# Interface substitutions in a minibinder against a Bacillota flavoprotein domain-containing protein

The target was a flavoprotein domain-containing protein from Bacillota, possibly a single domain of it.

Target sequence: MTEQGKRIQSRIAWGITGAGHFLPSCLDVLLALNQADIFLSKAAREVLLSYDLYEKLQKFQHRIYMDTSAGSPPVTKLYLGEYKLVVIAPVTSNSIAKMVSGISDNLITNLFAHAGKCQIPVILLPCDSKPEINSLTPRGDQVLVHVRKIDLENINRLASWPGVTLATDPEQLKSHLHTFLV

Starting binder sequence: RSELHKELTKLLGKEYKKNKLTPRDYSKLFNEMYIEIMQNDDYGIEEVKKLVEKKVKEFLESQ

Folding the sequences together gives this model.
């Protein structure tokens, strides 16, 4: 007989970093999930506020962990088996650079590092995955972003990491989620 | 280019369920094929289909 042990690894840990690109779409995907805990970098809170999305995130009943929280209970939850999947979306080029370099100095890079140590699969949606990206400012103005070669190279380096799945846009992120959750 | 990645995800997702792959197997296969598609300007939908079939077959034979 299957026990309620499913709840031990039934949740999703969802990290958000300080990127505006893809942020509204990532939030739509996230908020359709029933069993997600949210991990916010310091910058993510500010970007969510500037895009007028922070209240939308708070509207749903889910746990939110902030980088400035005392203690680090979210890391313990990974080792206790509470999460079956980690999603970090959107993820900035800066966060990716830290990840490929093995730096785990904040909530999100710690989430990534410990997911790897726990062998929990990770889906990443980089905000800067193409050489040129059209992005929207919080005011709705379109800007052209020329992505640095090193940022693209760092994304490619993550593609070789065990347990790390890349998404190129929110629709592919949704497809990966469907694959892993069903 | 994004259509190729959609096709890759769709096809590999079917293989994942059919062959009961682990998430780590899926990630390894997806990332290898993602890199190959990104490095090859000649890929179309048919080439992606052939790539998925080849990589999944090779993976299963290595078990």
């Amino acid at each position: 007989m299957t026990e309620q042990g499913k709840r031990i690894q039934s949740r999703i840990a969802w990290g958000i970093t300080g990127a505006g690109h893809f942020l509204p779409s990532c939030l739509d995907v996230l908020l359709a999930l029933n069993q997600a805990d949210i991990f916010l970098s310091k910058a993510a809170r500010e970007v969510l506020l500037s895009y007028d999305l922070y209240e939308k995130l708070q509207k749903f009943q889910h746990r939110i962990y902030m980088d400035t929280s005392a203690g680090s209970p979210p890391v313990t939850k990974l080792y206790l088996g509470e999460y079956k999947l980690v999603v970090i979306a959107p993820v900035t080029s800066n966060s990716i650079a830290k990840m490929v370099s093995g730096i785990s100095d904040n909530l999100i890079t710690n989430l990534f590092a410990h997911a790897g140590k726990c062998q929990i699969p990770v889906i990443l949606l980089p905000c800067d995955s193409k050489p040129e990206i059209n992005s929207l400012t919080p005011r709705g103005d379109q800007v052209l972003v020329h992505v640095r070669k090193i940022d693209l190279e760092n994304i490619n380096r993550l593609a070789s990491w065990p347990g790390v799945t890349l998404a190129t846009d929110p629709e592919q992120l949704k497809s990966h989620l469907h694959t892993f959750l069903v | 280019r994004s259509e190729l990645h959609k096709e890759l995800t769709k096809l590999l997702g079917k293989e994942y369920k059919k062959n009961k792959l682990t998430p780590r197997d899926y990630s390894k296969l997806f990332n290898e094929m993602y890199i190959e598609i990104m490095q090859n300007d000649d890929y179309g939908i048919e080439e992606v289909k052939k790539l998925v079939e080849k990589k999944v077959k090779e993976f299963l034979e290595s078990q």

None of these binders was made or assayed, and all structures and binding effects are computed predictions.

## The target's strand and the edges of the site

The first variant combined R24->S and N31->D in the binder's second helix. R24 had rested against target Q119 and P162, while N31 had hydrogen-bonded to the backbone of target A159 and V164. Scoring the pair suggested poorer binding, and the starting design remained the incumbent. The variant could not be placed reliably on the target. An aspartate side chain cannot donate hydrogen bonds as asparagine does, which may explain the loss, although removing the arginine could also have contributed.

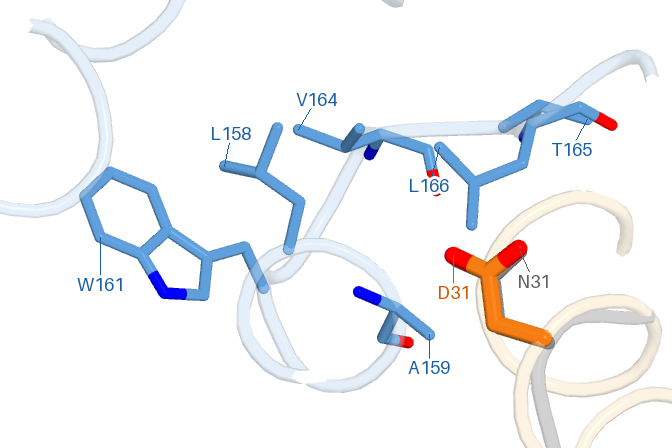
N31->D laid onto the earlier design's pose near target A159, V164 and L166, with the old side chain gray, the new one orange and target residues blue. Each close-up shows one of several predicted models, with close polar atoms joined by dashes; the text goes by what most predictions agree on, which may be fewer bonds.

Y16->V and K17->L altered the first helix, where Y16 had contacted target T179 and K17 had grazed target V182. Judged against the incumbent, the pair diminished predicted binding. No dependable complex emerged; valine may have been too short to replace the ring against T179.

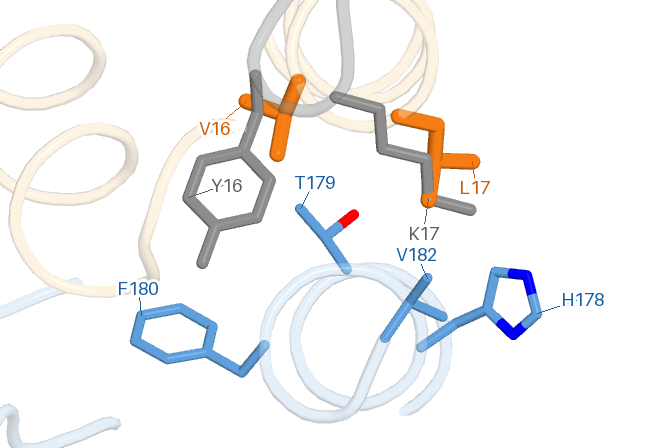
Y16->V and K17->L beside target T179, F180 and V182.

H5->Y and F30->S changed a residue in each helix. H5 had formed a backbone hydrogen bond with target Q172, and F30 had lain against target Q172 and H176. This variant was predicted to bind far better and became the incumbent. Y5 now met target T168, while S30 only brushed target T165 and H176. Removing a bulky ring may have relieved crowding between the target's strand and helix, but the gain could not be divided between the substitutions.

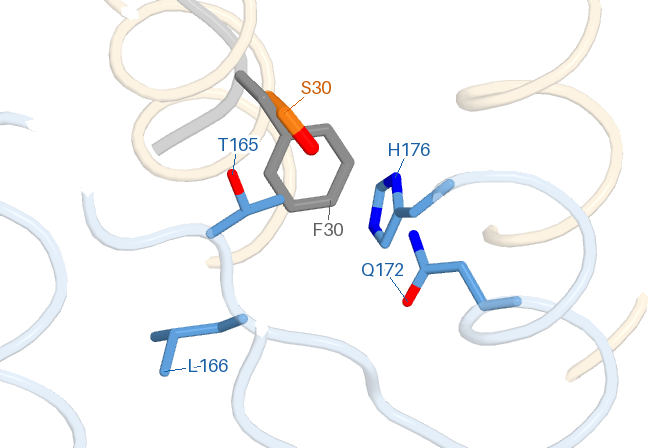
F30->S near target T165, Q172 and H176.

R24->P and S30->A replaced an arginine lying against target P162 and the serine near target T165 and H176. Following these substitutions, the binder was modelled to bind more weakly. P24 had no consistent target contact, and A30 only skimmed H176. The lost arginine contact, the missing hydroxyl or proline's constraint on the backbone could each have been responsible.

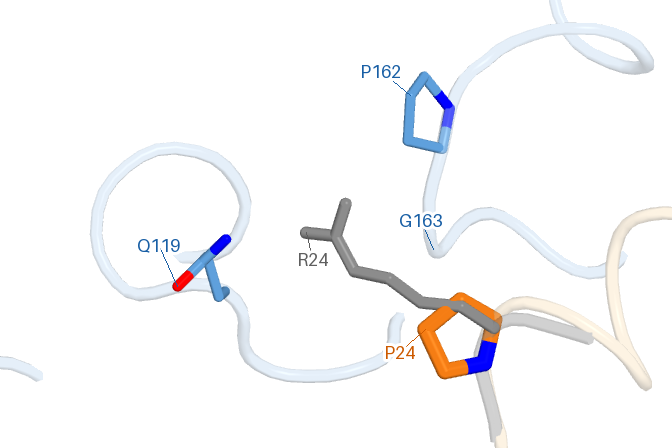
R24->P beside target Q119, P162 and G163.

K17->Y was paired with S27->L. K17 had leaned on target V182, and S27 had hydrogen-bonded to T165 in the target's strand. Predicted affinity was far lower than the incumbent's, and no reliable binding geometry was found. Leucine lacks the hydroxyl for that bond and may have crowded the strand, though the tyrosine's effect was not separated.

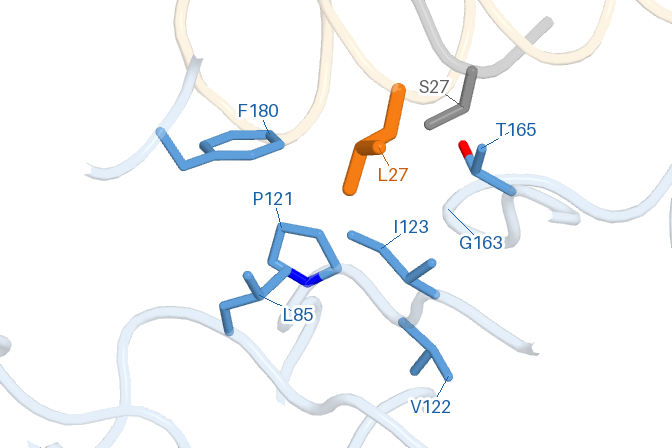
S27->L among target P121, I123, G163 and T165.

N31->S and I35->F came next. N31 had bonded to the backbone of target A159, V164 and L166, and I35 had contacted target N156 and A159. Edited this way, the binder was expected to bind much less strongly. Its position on the target was uncertain. Serine was probably too short to reproduce the asparagine's bonds, and phenylalanine may have added unwelcome bulk.

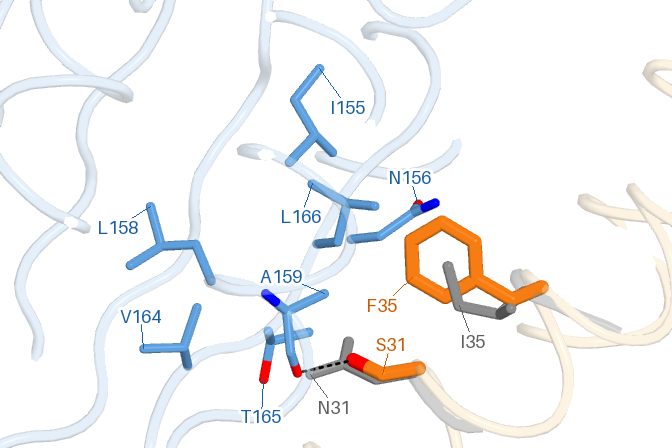
N31->S and I35->F near target N156, A159, V164 and L166.

## Around target Q172 and the neighbouring loop

R24->Q and Y34->S replaced residues that had touched target P162 and target L166 and T168, respectively. Scoring suggested better binding, and both substitutions were carried forward. Q24 only grazed target G163, whereas S34 hydrogen-bonded to target Q172. Elsewhere, binder S2 gained a bond to target D169 and binder Y5 reached Q172, while binder I35 eased away from target A159. A small polar residue at position 34 may have let the binder settle around Q172, although neither substitution was examined alone.

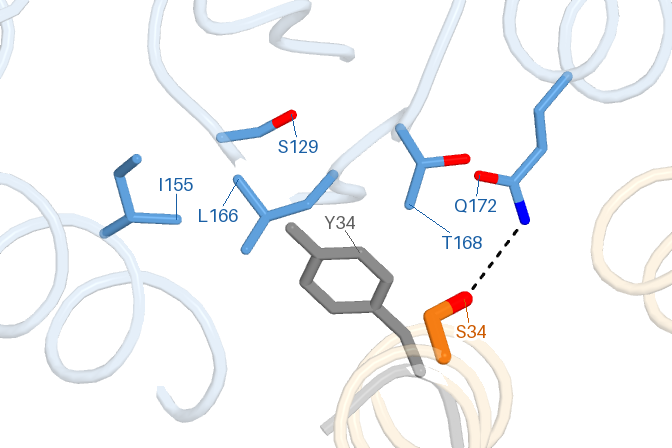
Y34->S beside target L166, T168 and Q172.

T9->N and S27->T changed two hydrogen-bonding residues. T9 had bonded to target Q172 and contacted target S175 and H176; S27 had bonded to target T165. Against the incumbent, the pair greatly diminished predicted binding. Both bonds survived and T27 added contact with target V164, but N9 no longer met H176, and binder N31 lost its packing against target L166. These modest shifts did not readily explain so large a loss.

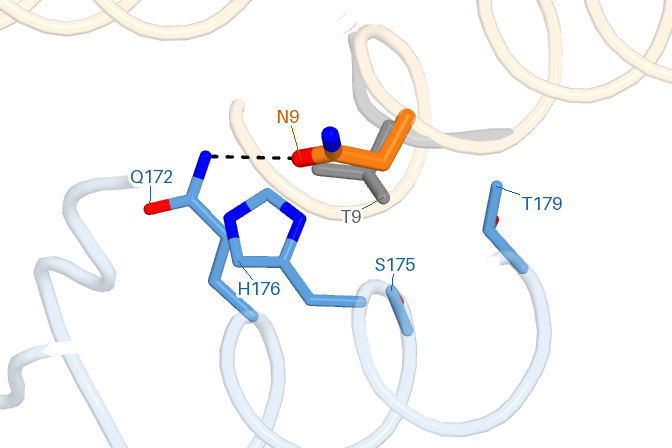
T9->N near target Q172, S175 and H176.

S30->Y and M38->R altered two lightly engaged positions: S30 had skimmed target T165, Q172 and H176, and M38 target S129 and T168. The variant was predicted to bind far worse. Y30 bonded to Q172 and lay against H176, and R38 bonded to target N156. Despite these and other new contacts, the first helix lost the bonds from S2 to target D169 and from T9 to Q172, along with the contact between Y5 and T168. A ring at position 30 may have displaced that helix.

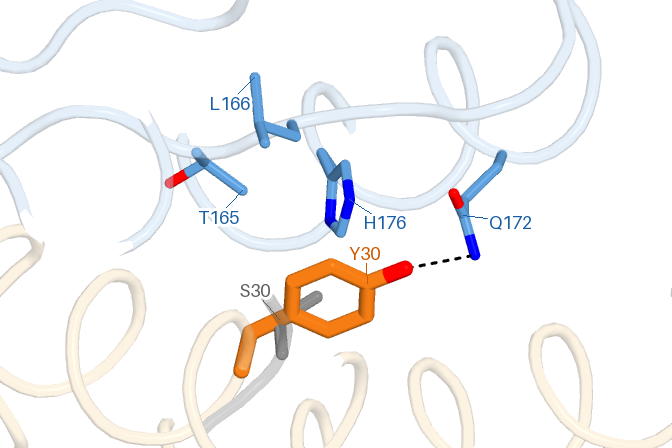
S30->Y among target T165, Q172 and H176.

S2->T and Y16->F were conservative changes to a serine bonded to target D169 and a tyrosine resting on target T179. Following them, modelled binding was weaker. T2 contacted target E171 instead of bonding to D169, F16 kept the T179 contact, and binder K17 gained a bond to the T179 backbone. Loss of the D169 bond was a plausible cause, though the tyrosine hydroxyl may also have mattered.

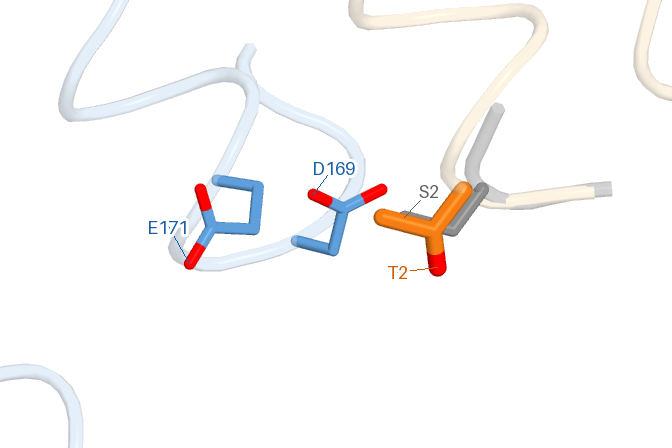
S2->T beside target D169 and E171.

Q24->V and S30->T introduced branched side chains where Q24 had brushed target G163 and S30 had brushed target T165, Q172 and H176. Predicted affinity was similar to that of the incumbent, which was retained. V24 settled against target P162 and T30 against H176. Position 30 thus appeared to tolerate another small hydroxyl-bearing residue, unless the two effects cancelled.

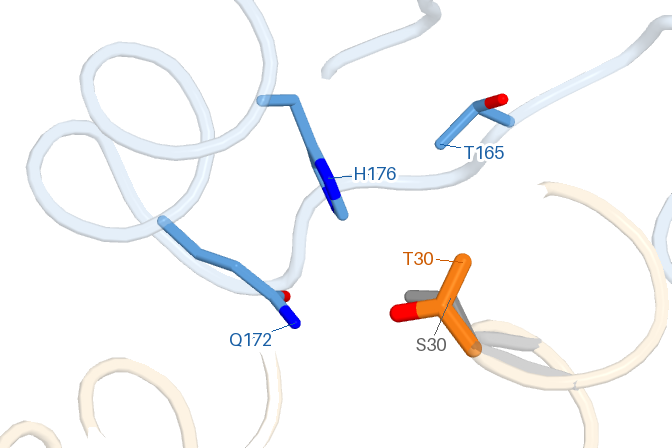
S30->T near target T165, Q172 and H176.

## Between target L166 and Q172

S34->K and I35->H replaced the serine bonded to target Q172 and an isoleucine in marginal contact with target N156 and A159. With these substitutions, the binder was expected to bind less strongly. K34 bonded to both Q172 and the backbone of target L166, but H35 found no stable partner. Contacts were gained elsewhere, yet binder Y5 lost its packing against Q172, as did binder N31 against L166. The long lysine may have made its bonds at its neighbours' expense.

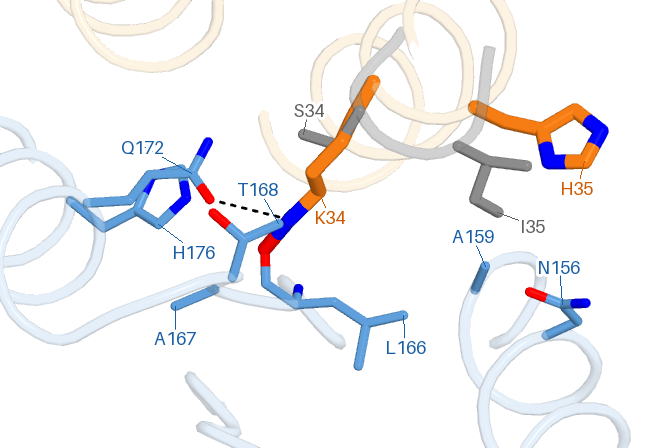
S34->K and I35->H with target N156, A159, L166 and Q172.

K6->N was combined with S34->Y. K6 had lacked a consistent target contact, while S34 had bonded to target Q172. Scoring suggested poorer binding. N6 touched target E171 and bonded to the Q172 backbone, and Y34 returned to target L166 and T168 without bonding to Q172. The ring's packing apparently did not compensate for the lost polar interaction.

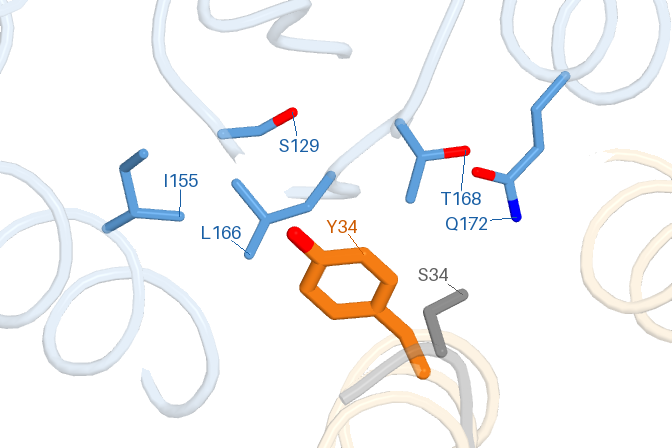
S34->Y beside target L166, T168 and Q172.

K6->N was then combined with S34->N, again replacing the unengaged lysine and the serine bonded to target Q172. Judged against the incumbent, this pair improved predicted binding and was adopted. N6 bonded to target S175, and N34 bridged Q172 and the backbone of target L166. Binder Y16, P23 and Q24 gained contacts with target F180, P121 and P162, respectively. Because this variant differed from the preceding one only at position 34, the predictions favored asparagine over tyrosine there, probably because a compact amide could reach both partners. The contribution of N6 remained unresolved.

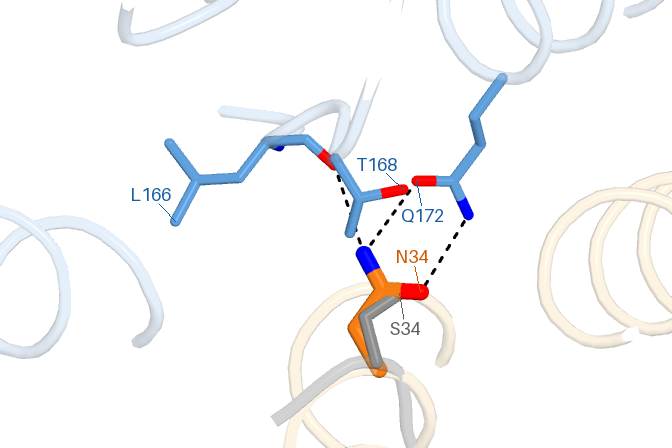
S34->N among target L166, T168 and Q172.

## The faces around target T165 and H176

S27->M and N31->Y changed the residues facing the target's strand. S27 had touched target G163 and bonded to target T165, and N31 had bonded to the backbone of target A159, V164 and L166. The variant was predicted to bind worse. M27 spread onto target P121, I123 and F180, Y31 bonded to the backbone of target N156, and both made backbone hydrogen bonds with T165. The asparagine's bonds were gone, however, and broader hydrophobic contact seemed unable to replace the original polar fit.

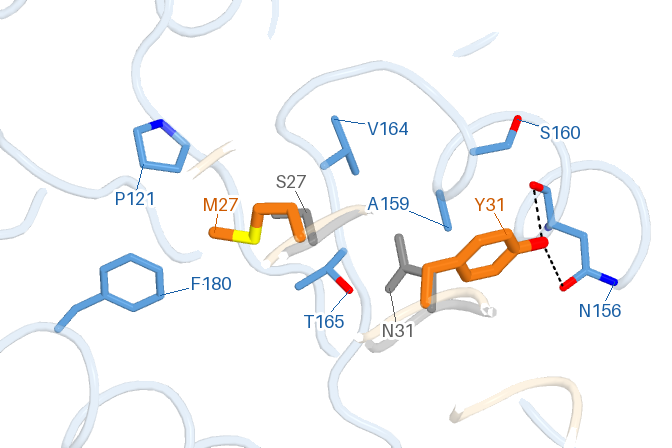
S27->M and N31->Y near target P121, N156, A159, T165 and F180.

S30->M and N34->Y replaced the serine lightly touching target T165, Q172 and H176 and the asparagine bridging target L166 and Q172. Following these substitutions, computed binding was far weaker. M30 lay against H176 and Y34 against target T168, but the bridge disappeared. Binder Q24 traded its contact with target P162 for a bond to the backbone of target Q119, and binder Y16 and N31 each lost some packing. The result was consistent with a preference for compact polar residues at both positions.

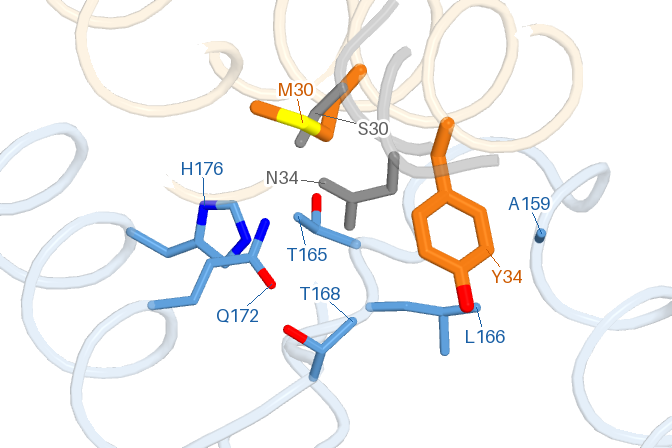
N34->Y and S30->M with target T165, L166, T168, Q172 and H176.

Y5->N and Y26->T exchanged two rings for small polar side chains. Y5 had contacted target T168 and Q172, while Y26 had bonded to target H176 and lain across it and target T179 and F180. Predicted affinity was far lower than the incumbent's. No trustworthy complex was obtained, suggesting that one or both rings helped to seat the binder.

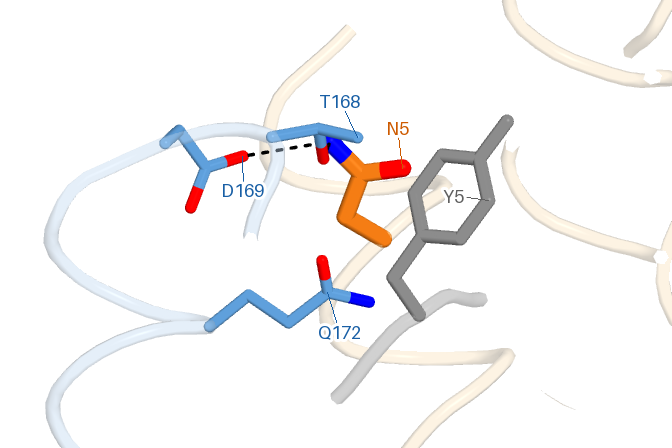
Y5->N beside target T168, D169 and Q172.

## The interface as a whole

The best design was the variant that introduced K6->N and S34->N. Relative to the start, it carried H5->Y, K6->N, R24->Q, F30->S and Y34->N. It was predicted to bind far better than the starting design, and its interface was modelled with confidence.

Final binder sequence: RSELYNELTKLLGKEYKKNKLTPQDYSKLSNEMNIEIMQNDDYGIEEVKKLVEKKVKEFLESQ

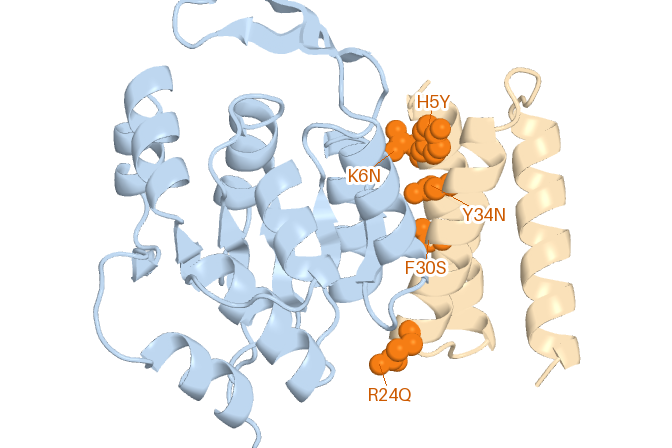
The final complex, with the target pale blue, the binder pale orange and side chains that differ from the start as orange spheres.

Because substitutions were made in pairs, most preferences at single positions remained inferences. Along the target's strand, the predictions favored short polar side chains on the binder: serine at 27 to bond with target T165, asparagine at 31 for the backbone of target A159, V164 and L166, and asparagine at 34 to bridge target L166 and Q172. Position 30 was best kept small and hydroxyl-bearing, as serine or possibly threonine.

Along the target's helix and adjoining loop, the predictions favored tyrosines at binder position 5 against target T168 and Q172, at 16 against target T179 and F180, and at 26 against target H176, T179 and F180. Binder T9 and N6 supplied hydrogen bonds to target Q172 and S175, respectively. The predictions disfavored variants that put bulky residues at 27, 30, 31 or 34, removed the amide at 31, or gave up those aromatic rings. Even the modest exchanges at 9 and 27 were costly together, and new contacts generally did not improve predicted binding when they came at the expense of the central hydrogen bonds.